# Fitting a Minibinder to a Corynebacterium PE Family Protein

A phenylalanine sits among leucines and arginines on a helix of our target, a PE family protein from Corynebacterium. Its ring is part of a largely helical site that mixes oily and charged side chains. The binder is a 71-residue miniprotein. All structures here are computed, and so are the binding outcomes drawn from them; nothing is measured.

Target sequence, possibly one domain of the protein: MTSGRIQVDVPVARSLLGDLQREADTQIRVHNADIPQVSAGALGRDFGEYEQRLAAAFGRLHDRIARQIVNVKEAAAAADADVALIAAVDVDNAGGFGGQR

Starting binder: MIRKFLRVLKSILDDDDDEVVDLFSELPSKMDSGGTDELRELMKSFEGNQINPKFEKAIFEVLEYFQEKNQ

This is the structural model for those sequences.
């Protein structure tokens, strides 16, 4: 790691990243189950075009939020992998390759 | 990779969607009582398409930890 890198307690960092990934998994399920619905005629007879514009906007928003939750999960997983790799390299340097010394 | 991770978290917390807000502001003020009930249900849909506050808190806690350690 170079100047400006994050310095963390590995077990604490991995716990937080794991918790965030678990919460993201929950939110993916909740979000995907709650699809926005704008029924035809929901605002009355004269608002059909307006209802279609709302439905499209909700659809775009719903997709963006879904992608953001997935992005958080993937970024947290990548960060956790980096933390684990750094910890594993430190162990290898200190103790050597246990099975093949 | 941690910096990219922090950027992703910050982008989620700062997300802003003016399109739906603008459409709600265009609603006619003369909607009848039936339209009022349907508007309430549409507002619930909009709220469901926001980042869940519990998830937002979890993001903030992780962001805060890593920002403090990045001093």

Every substitution is in the binder. Each mutant is made from the best design so far, the template, and compared with it. The starting design has no reliable predicted position on the target.

## Helix 3 and its surroundings

What is the predicted effect of Glu19 to Asp, in helix 2, with Leu42 to Phe, in helix 3?

Result: unfavourable; binding suffers. One substitution shortens an acid and the other enlarges a hydrophobic side chain. Neither design docks convincingly, so contacts cannot explain the difference.

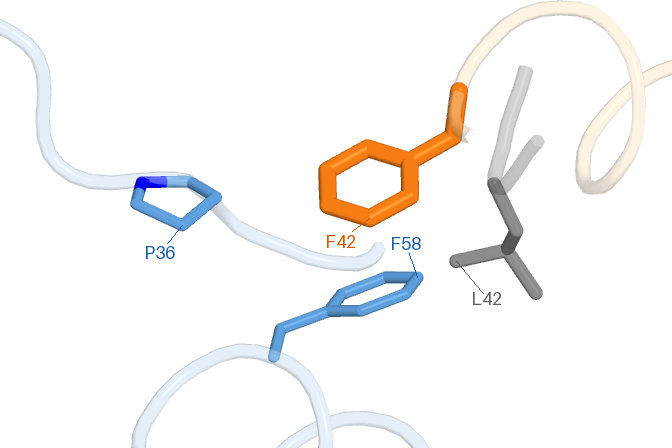
Leu42 to Phe near target Pro36 and Phe58, with the old binder laid onto the new pose; the old side chain is gray, the new one orange and target residues blue. The close-ups each come from a single predicted structure, whose polar contacts are dashed; the description keeps to bonds found in a majority of the models.

Would Phe46 to Tyr, in helix 3, loosen the modelled grip on the target?

Result: no, it would tighten. The binder now takes a definite position, with Tyr46 against target Phe58 and Leu61, natural partners for an aromatic ring. The only addition is a hydroxyl, which has no evident hydrogen-bond partner on the target, so why it helps is uncertain. This mutant becomes the template.

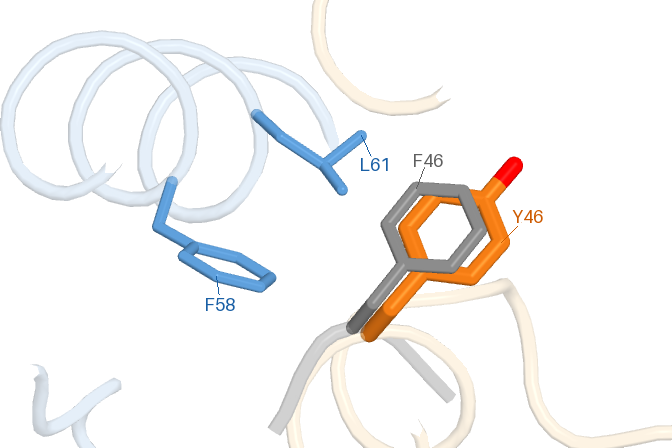
Phe46 to Tyr, with target Phe58 and Leu61.

Is Ile51 to Lys, in the loop after helix 3, expected to increase affinity?

Result: no, a decrease is expected. Ile51 rests on target Ile65, and with lysine the binder has no dependable placement. A flexible, charged side chain is probably a poor substitute in this hydrophobic pairing.

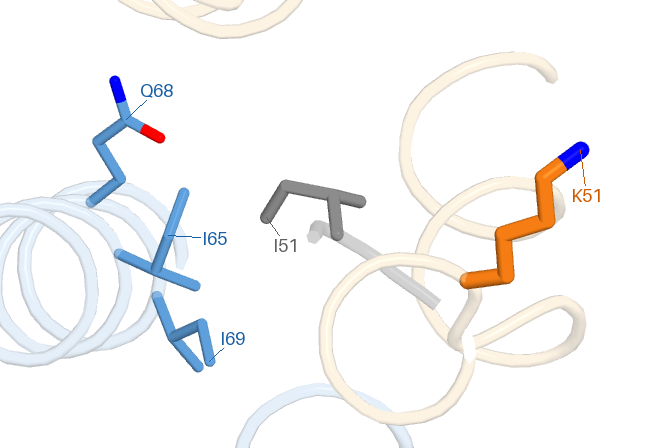
Ile51 to Lys, laid onto the template's pose, with target Ile65, Gln68 and Ile69.

## The phenylalanines and the charged rim

How does predicted binding respond to Phe24 to Leu, in helix 2, plus Phe55 to His and Val62 to Met, in helix 4?

Result: it suffers badly. In the template, Phe24 only grazes target Tyr50 and Phe58, while Val62 meets target Leu16 and Leu20. Phe55 is extensively engaged, with target Leu20, Glu23, Ala24, Gln27, Ile69 and Val72. The mutant loses its defined pose. A smaller, more polar ring at 55 is a plausible cause, though the substitutions cannot be separated.

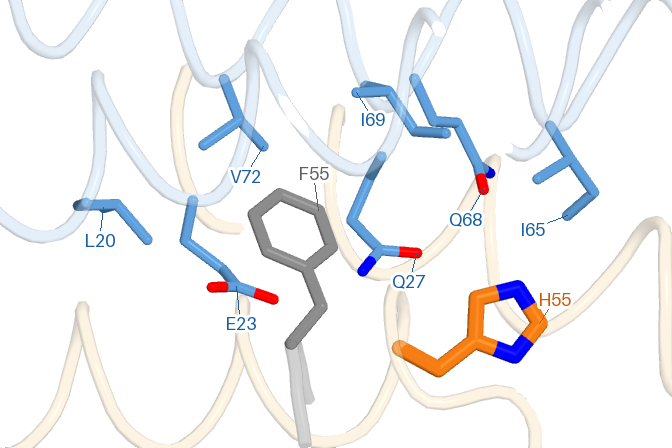
Phe55 to His, laid onto the template's pose, with target residues including Leu20, Glu23, Ile69 and Val72.

Would the binder lose predicted grip with Leu27 to Thr, in helix 2, and Phe55 to Ile?

Result: yes, its grip would loosen. Leu27 normally lies against target Tyr50, and this mutant again cannot be placed with confidence. Isoleucine keeps position 55 hydrophobic but lacks the ring's breadth, while threonine offers less oily surface than leucine. Either could be responsible.

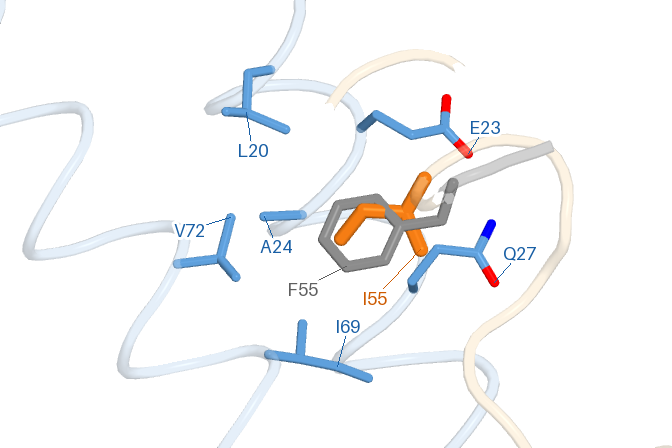
Phe55 to Ile, with target Leu20, Glu23, Ala24, Gln27, Ile69 and Val72.

Should we expect higher affinity from Asp17 to Glu, Glu26 to Asp and Ile51 to Val?

Result: no, a large decrease is expected. Asp17, in the loop before helix 2, forms a salt bridge with target Arg64, and Glu26, within that helix, forms one with target Arg53. The substitutions preserve charge but alter reach, and valine shortens the side chain facing target Ile65. No convincing pose remains. Conservative substitutions can be costly together, though we cannot tell which matters here.

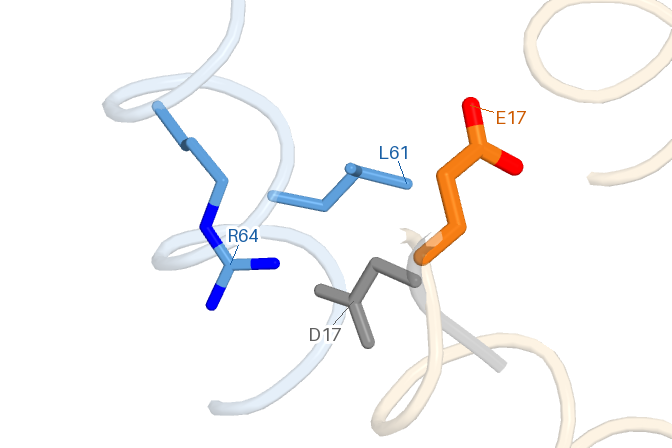
Asp17 to Glu, with target Leu61 and Arg64.

What does Phe5 to Gly, in helix 1, do to modelled binding?

Result: binding suffers. Phe5 covers a hydrophobic patch made of target Leu17, Leu20, Ala75, Ala76 and Ala79. Small alanines leave room for a large ring. Glycine removes that ring and may also destabilise the helix, which would explain why the docking becomes uncertain.

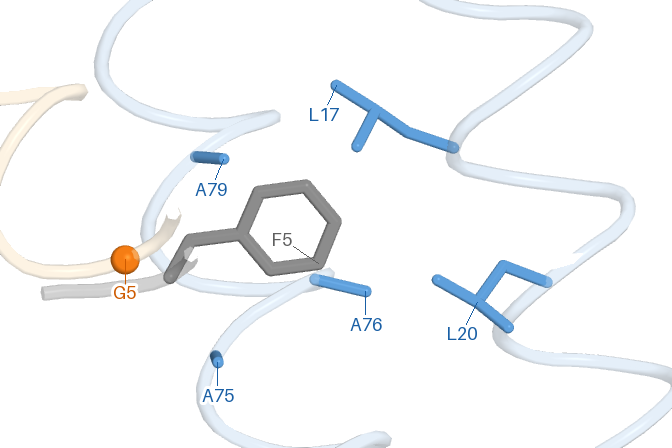
Phe5 to Gly, with target Leu17, Leu20, Ala75, Ala76 and Ala79.

## The inner faces of helices 3 and 4

Would Ser45 to Met, in helix 3, and Ala58 to Leu, in helix 4, weaken the predicted hold?

Result: no, the hold would be much tighter. Ser45 only brushes target Pro36 and Phe58, whereas Met45 settles against both and against target Gln37. Binder Ala58 hardly reaches target Leu20, whereas the leucine engages target Asp19, Leu20 and Glu23. Binder Leu9 also gains contact with target Leu20.

Both larger side chains appear to fill space left open, although their separate contributions are unknown. The pair joins Tyr46 in the template.

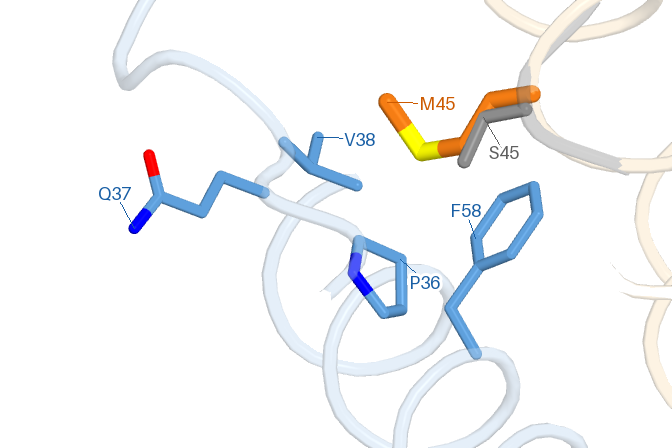
Ser45 to Met, with target Pro36, Gln37, Val38 and Phe58.

Is Leu42 to Tyr expected to raise affinity?

Result: no, essentially no change is expected. Tyrosine keeps the leucine's contact with target Leu54 and adds target Val38 and Leu43. There is evidently room for a ring, but the extra contacts bring no clear benefit, so Leu42 stays.

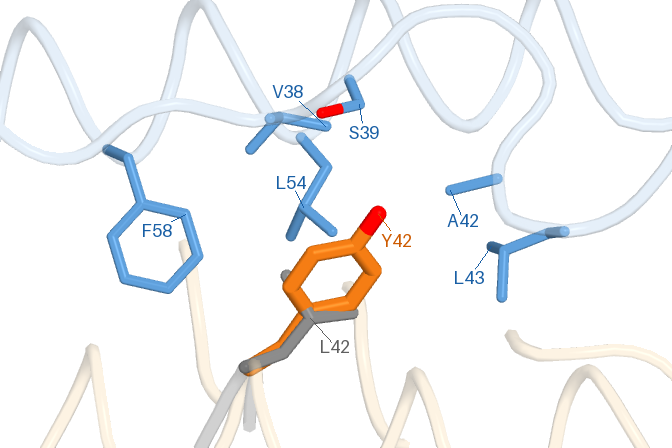
Leu42 to Tyr, with target residues including Val38, Leu43 and Leu54.

## The edges and the target's leucine patch

What is the computed effect of Met1 to Ser, at the N-terminus, Lys30 to Arg, in helix 2, and Asn52 to Ser, in the loop before helix 4?

Result: favourable; binding improves. Ser1 gives up methionine's packing against target Ala78 and Asp82 but keeps the backbone hydrogen bond to that aspartate. Arg30 retains contact with target Phe47 and adds target Tyr50, despite approaching the like charge of target Arg53. Ser52 largely withdraws from target Gln27, and binder Lys54 gains packing against target Glu23.

Arginine's flat end group suits aromatic neighbours, but no mutant isolates its role. All three substitutions enter the template.

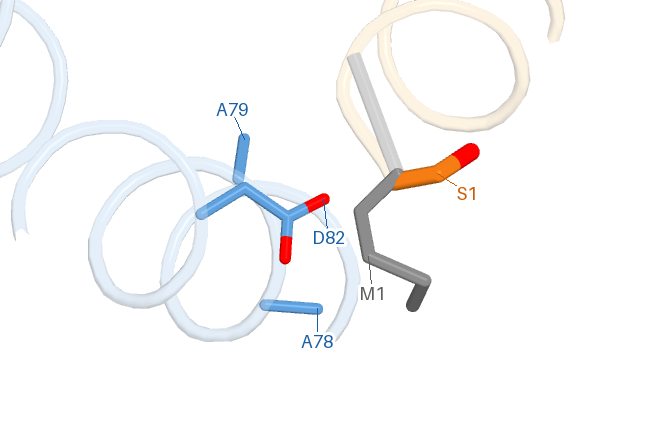
Met1 to Ser, with target Ala78, Ala79 and Asp82.

Would Val62 to Thr cost the binder any predicted grip?

Result: no, its grip stays about the same. Threonine, similar in shape but more polar, keeps target Leu20 and loses target Leu16. Elsewhere, binder Glu38 and Leu42 gain contacts with target Ala42 and Val38, respectively. Arg30 moves away from target Tyr50 and Arg53, and Leu58 from target Asp19. These shifts may balance out, and the template is unchanged.

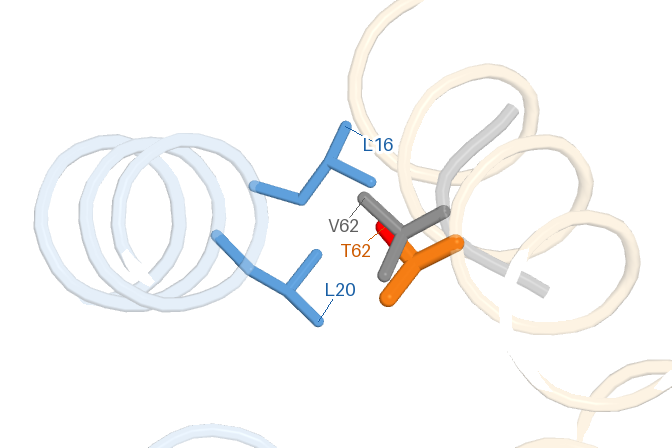
Val62 to Thr, with target Leu16 and Leu20.

Is an affinity gain expected from Leu27 to Ile?

Result: no, little change is expected. Isoleucine, which branches closer to the backbone, only skims target Tyr50. Neighbouring Pro28 picks up target Phe47 and Tyr50, perhaps compensating. Meanwhile Arg30 leaves target Tyr50 and Arg53, and Leu42 loses target Leu54. Leu27 is retained.

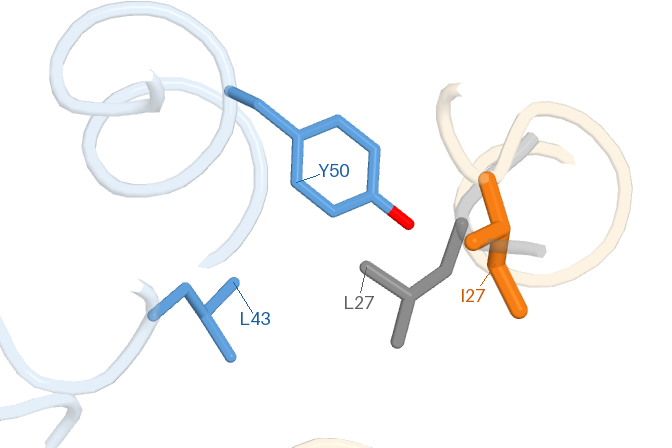
Leu27 to Ile, with target Leu43 and Tyr50.

How does modelled binding change with Ile12 to Ala and Asp14 to Asn, both in helix 1, alongside Val62 to Thr?

Result: it is essentially unaltered. Ile12 leans on target Gln68, while alanine makes only glancing contact with target Gln68 and Val72. Position 14 has no lasting partner either way, and Thr62 again keeps only target Leu20. Binder Asp15 and Ile59 gain packing on target Gln68 and Val72, respectively, as Leu9 loses target Leu20. Bulk at 12 seems dispensable in this combination, which is not carried forward.

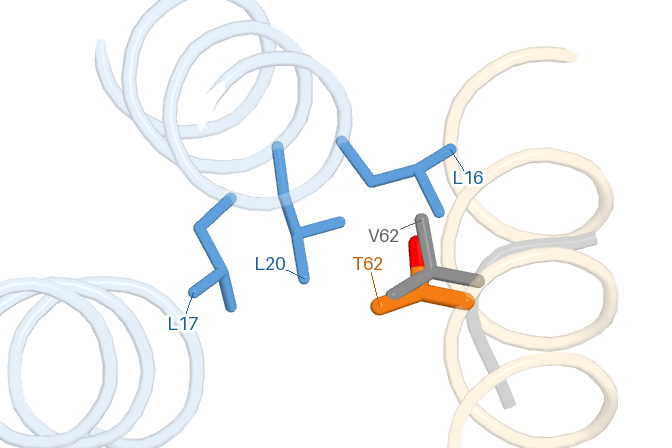
Val62 to Thr, with target Leu16, Leu17 and Leu20.

## The central tyrosine and the polar rim

Would Tyr46 to Leu slacken the predicted grip?

Result: yes, greatly. Leucine still touches target Phe58 but no longer reaches target Leu61. Binder Ile51 also loses target Ile65 and Leu9 loses target Leu20, although Ile12 gains target Val72. Since tyrosine outperforms both leucine and phenylalanine, its full length and shape probably matter more than hydrophobicity alone.

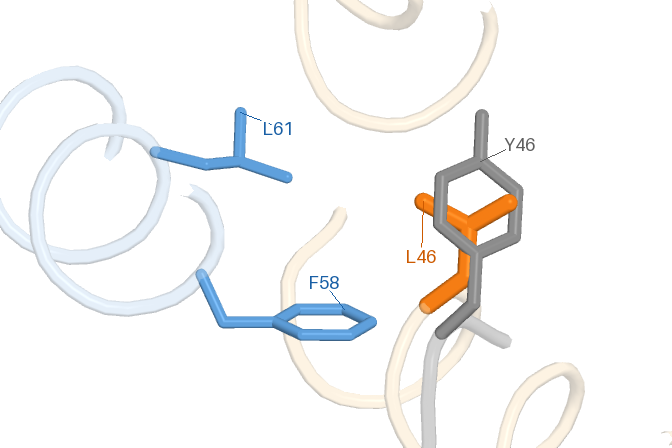
Tyr46 to Leu, with target Phe58 and Leu61.

Are Ser1 to Glu, Glu26 to Phe and Lys54 to Gly expected to strengthen binding?

Result: no, a steep decline is expected. The mutant has no settled position on the target. Glu26 to Phe removes the salt bridge to target Arg53, and Lys54 to Gly removes the one to target Glu23 while putting a flexible residue in helix 4. Glu1 would also bring negative charge near target Asp82. Each is a plausible liability, and none is tested alone.

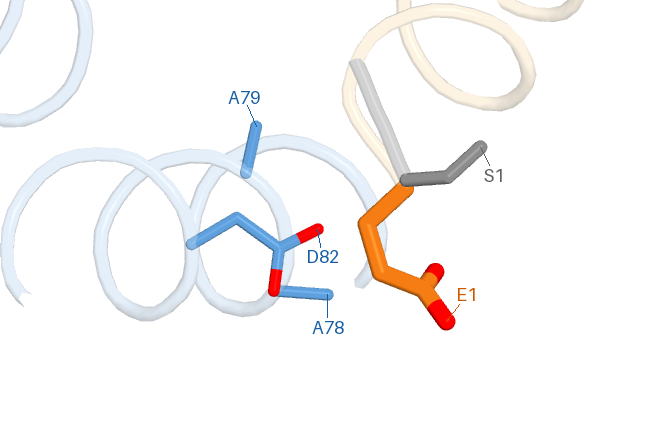
Ser1 to Glu, with target Ala78, Ala79 and Asp82.

What is the predicted effect of Asp14 to Asn by itself?

Result: neutral; binding is about the same. Neither side chain makes a consistent contact with the target, which probably explains why removing the charge matters so little. Ile12 gains target Val72, but the template stays as it is.

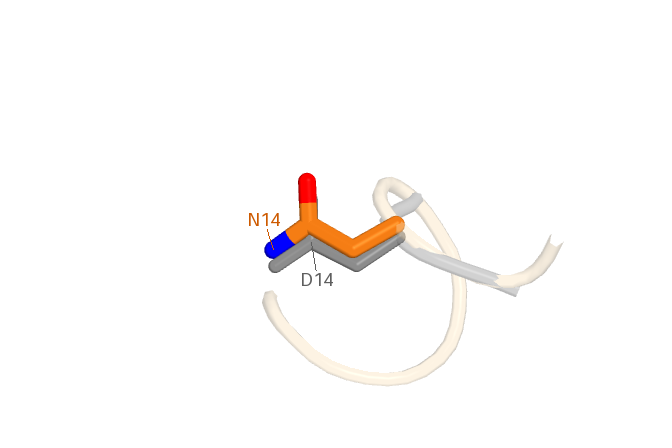
Asp14 to Asn, with no target residue close enough to be drawn.

Would the modelled grip loosen with Asp17 to Ser?

Result: no, it stays much the same. Asp17 meets target Arg64 through packing, a salt bridge and a backbone hydrogen bond, all reduced to a faint touch with serine. Binder Asp15 also pairs with that arginine in the template and may make Asp17 redundant. With nothing gained, the aspartate remains.

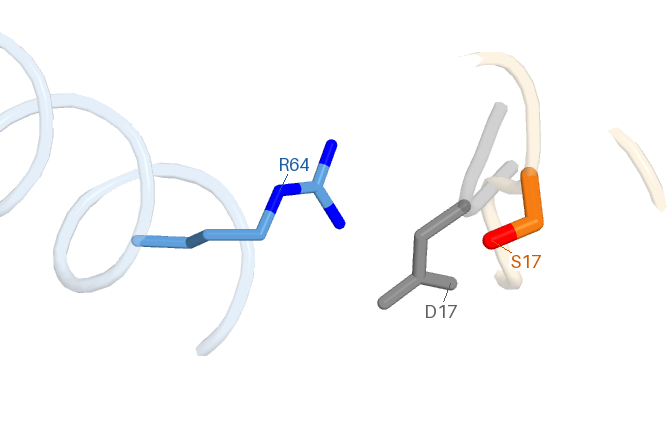
Asp17 to Ser, with target Arg64.

## Helix 2 against the target's tyrosine

Is affinity expected to rise with Leu23 to Phe, in helix 2, and Met45 to Arg?

Result: no, it is expected to fall sharply. Phe23 keeps leucine's packing against target Tyr50, Arg53 and Leu54 but loses the backbone hydrogen bond to target Tyr50. Arg45 holds none of methionine's contacts with target Pro36, Gln37 and Phe58.

Ile12 and Leu39 gain hydrophobic contacts, but Leu9, Asp15 and Arg30 lose interactions with target Leu20, Gln68 and Tyr50, respectively. Charge in methionine's largely nonpolar niche is a likely problem, though Phe23 may share the blame.

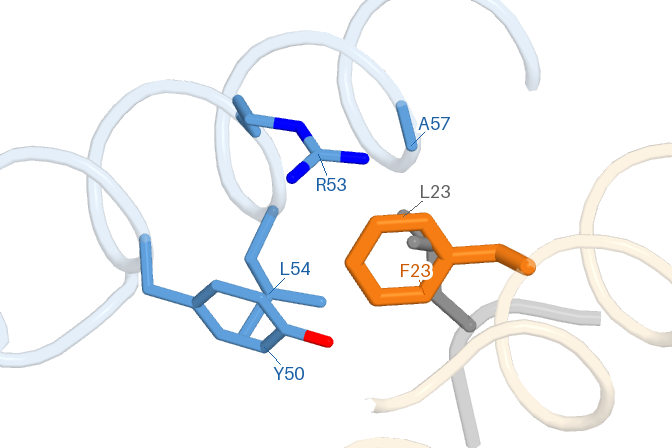
Leu23 to Phe, with target Tyr50, Arg53, Leu54 and Ala57.

How do Leu23 to Val and Val62 to Leu affect computed binding?

Result: binding suffers. Val23 keeps target Arg53 and Leu54 but loses both the packing and the backbone hydrogen bond with target Tyr50. Leu62 adds target Leu17 to valine's existing partners. Elsewhere, Pro28 replaces Arg30 against target Tyr50, Ile12 gains target Val72 and Leu9 loses target Leu20. The shorter side chain at 23 may be the cost, but crowding at 62 cannot be excluded.

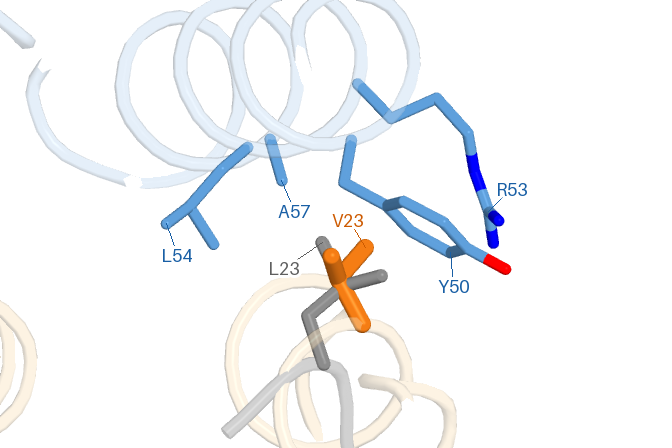
Leu23 to Val, with target Tyr50, Arg53, Leu54 and Ala57.

## What the target wants

The best design carries Met1 to Ser, Lys30 to Arg, Ser45 to Met, Phe46 to Tyr, Asn52 to Ser and Ala58 to Leu. It has a confidently modelled interface and is predicted to bind far better than the starting design.

Final binder: SIRKFLRVLKSILDDDDDEVVDLFSELPSRMDSGGTDELRELMKMYEGNQISPKFEKLIFEVLEYFQEKNQ

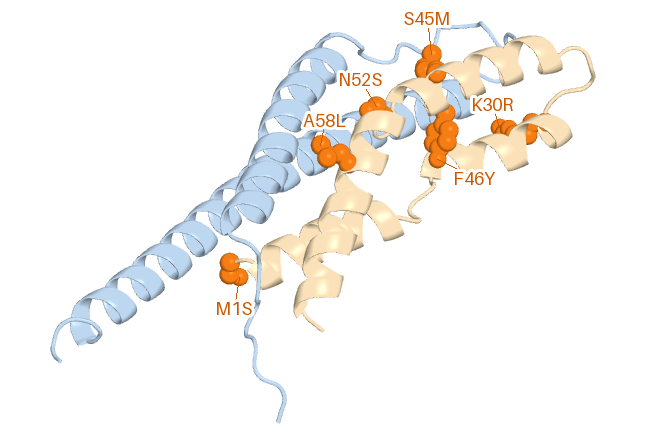
The final complex, with the target pale blue, the binder pale orange and side chains that differ from the start shown as orange spheres.

The predictions favour well-fitted, largely hydrophobic side chains on two patches. Around target Phe58, Leu61 and Ile65, they favour binder Tyr46 and Ile51. Around target Leu20 and its neighbours, they favour the ring of Phe5. Single substitutions support each of these choices. Met45 on the first patch, Phe55 and Leu58 on the second, and Leu23 against target Tyr50 also look important, though that evidence comes from combined substitutions.

At the rim, the predictions favour keeping Glu26 opposite target Arg53 and Lys54 opposite target Glu23, again on combined evidence. There is latitude for Asn14, Ser17, Ile27, Tyr42 or Thr62, each with little predicted effect.

The modelled results argue against shrinking the aromatic anchors, putting glycine in the contacting helices, or placing charge at binder positions 45 and 51. They favour filling gaps beside the target's hydrophobic patches, while showing that an extra contact does not always improve predicted binding.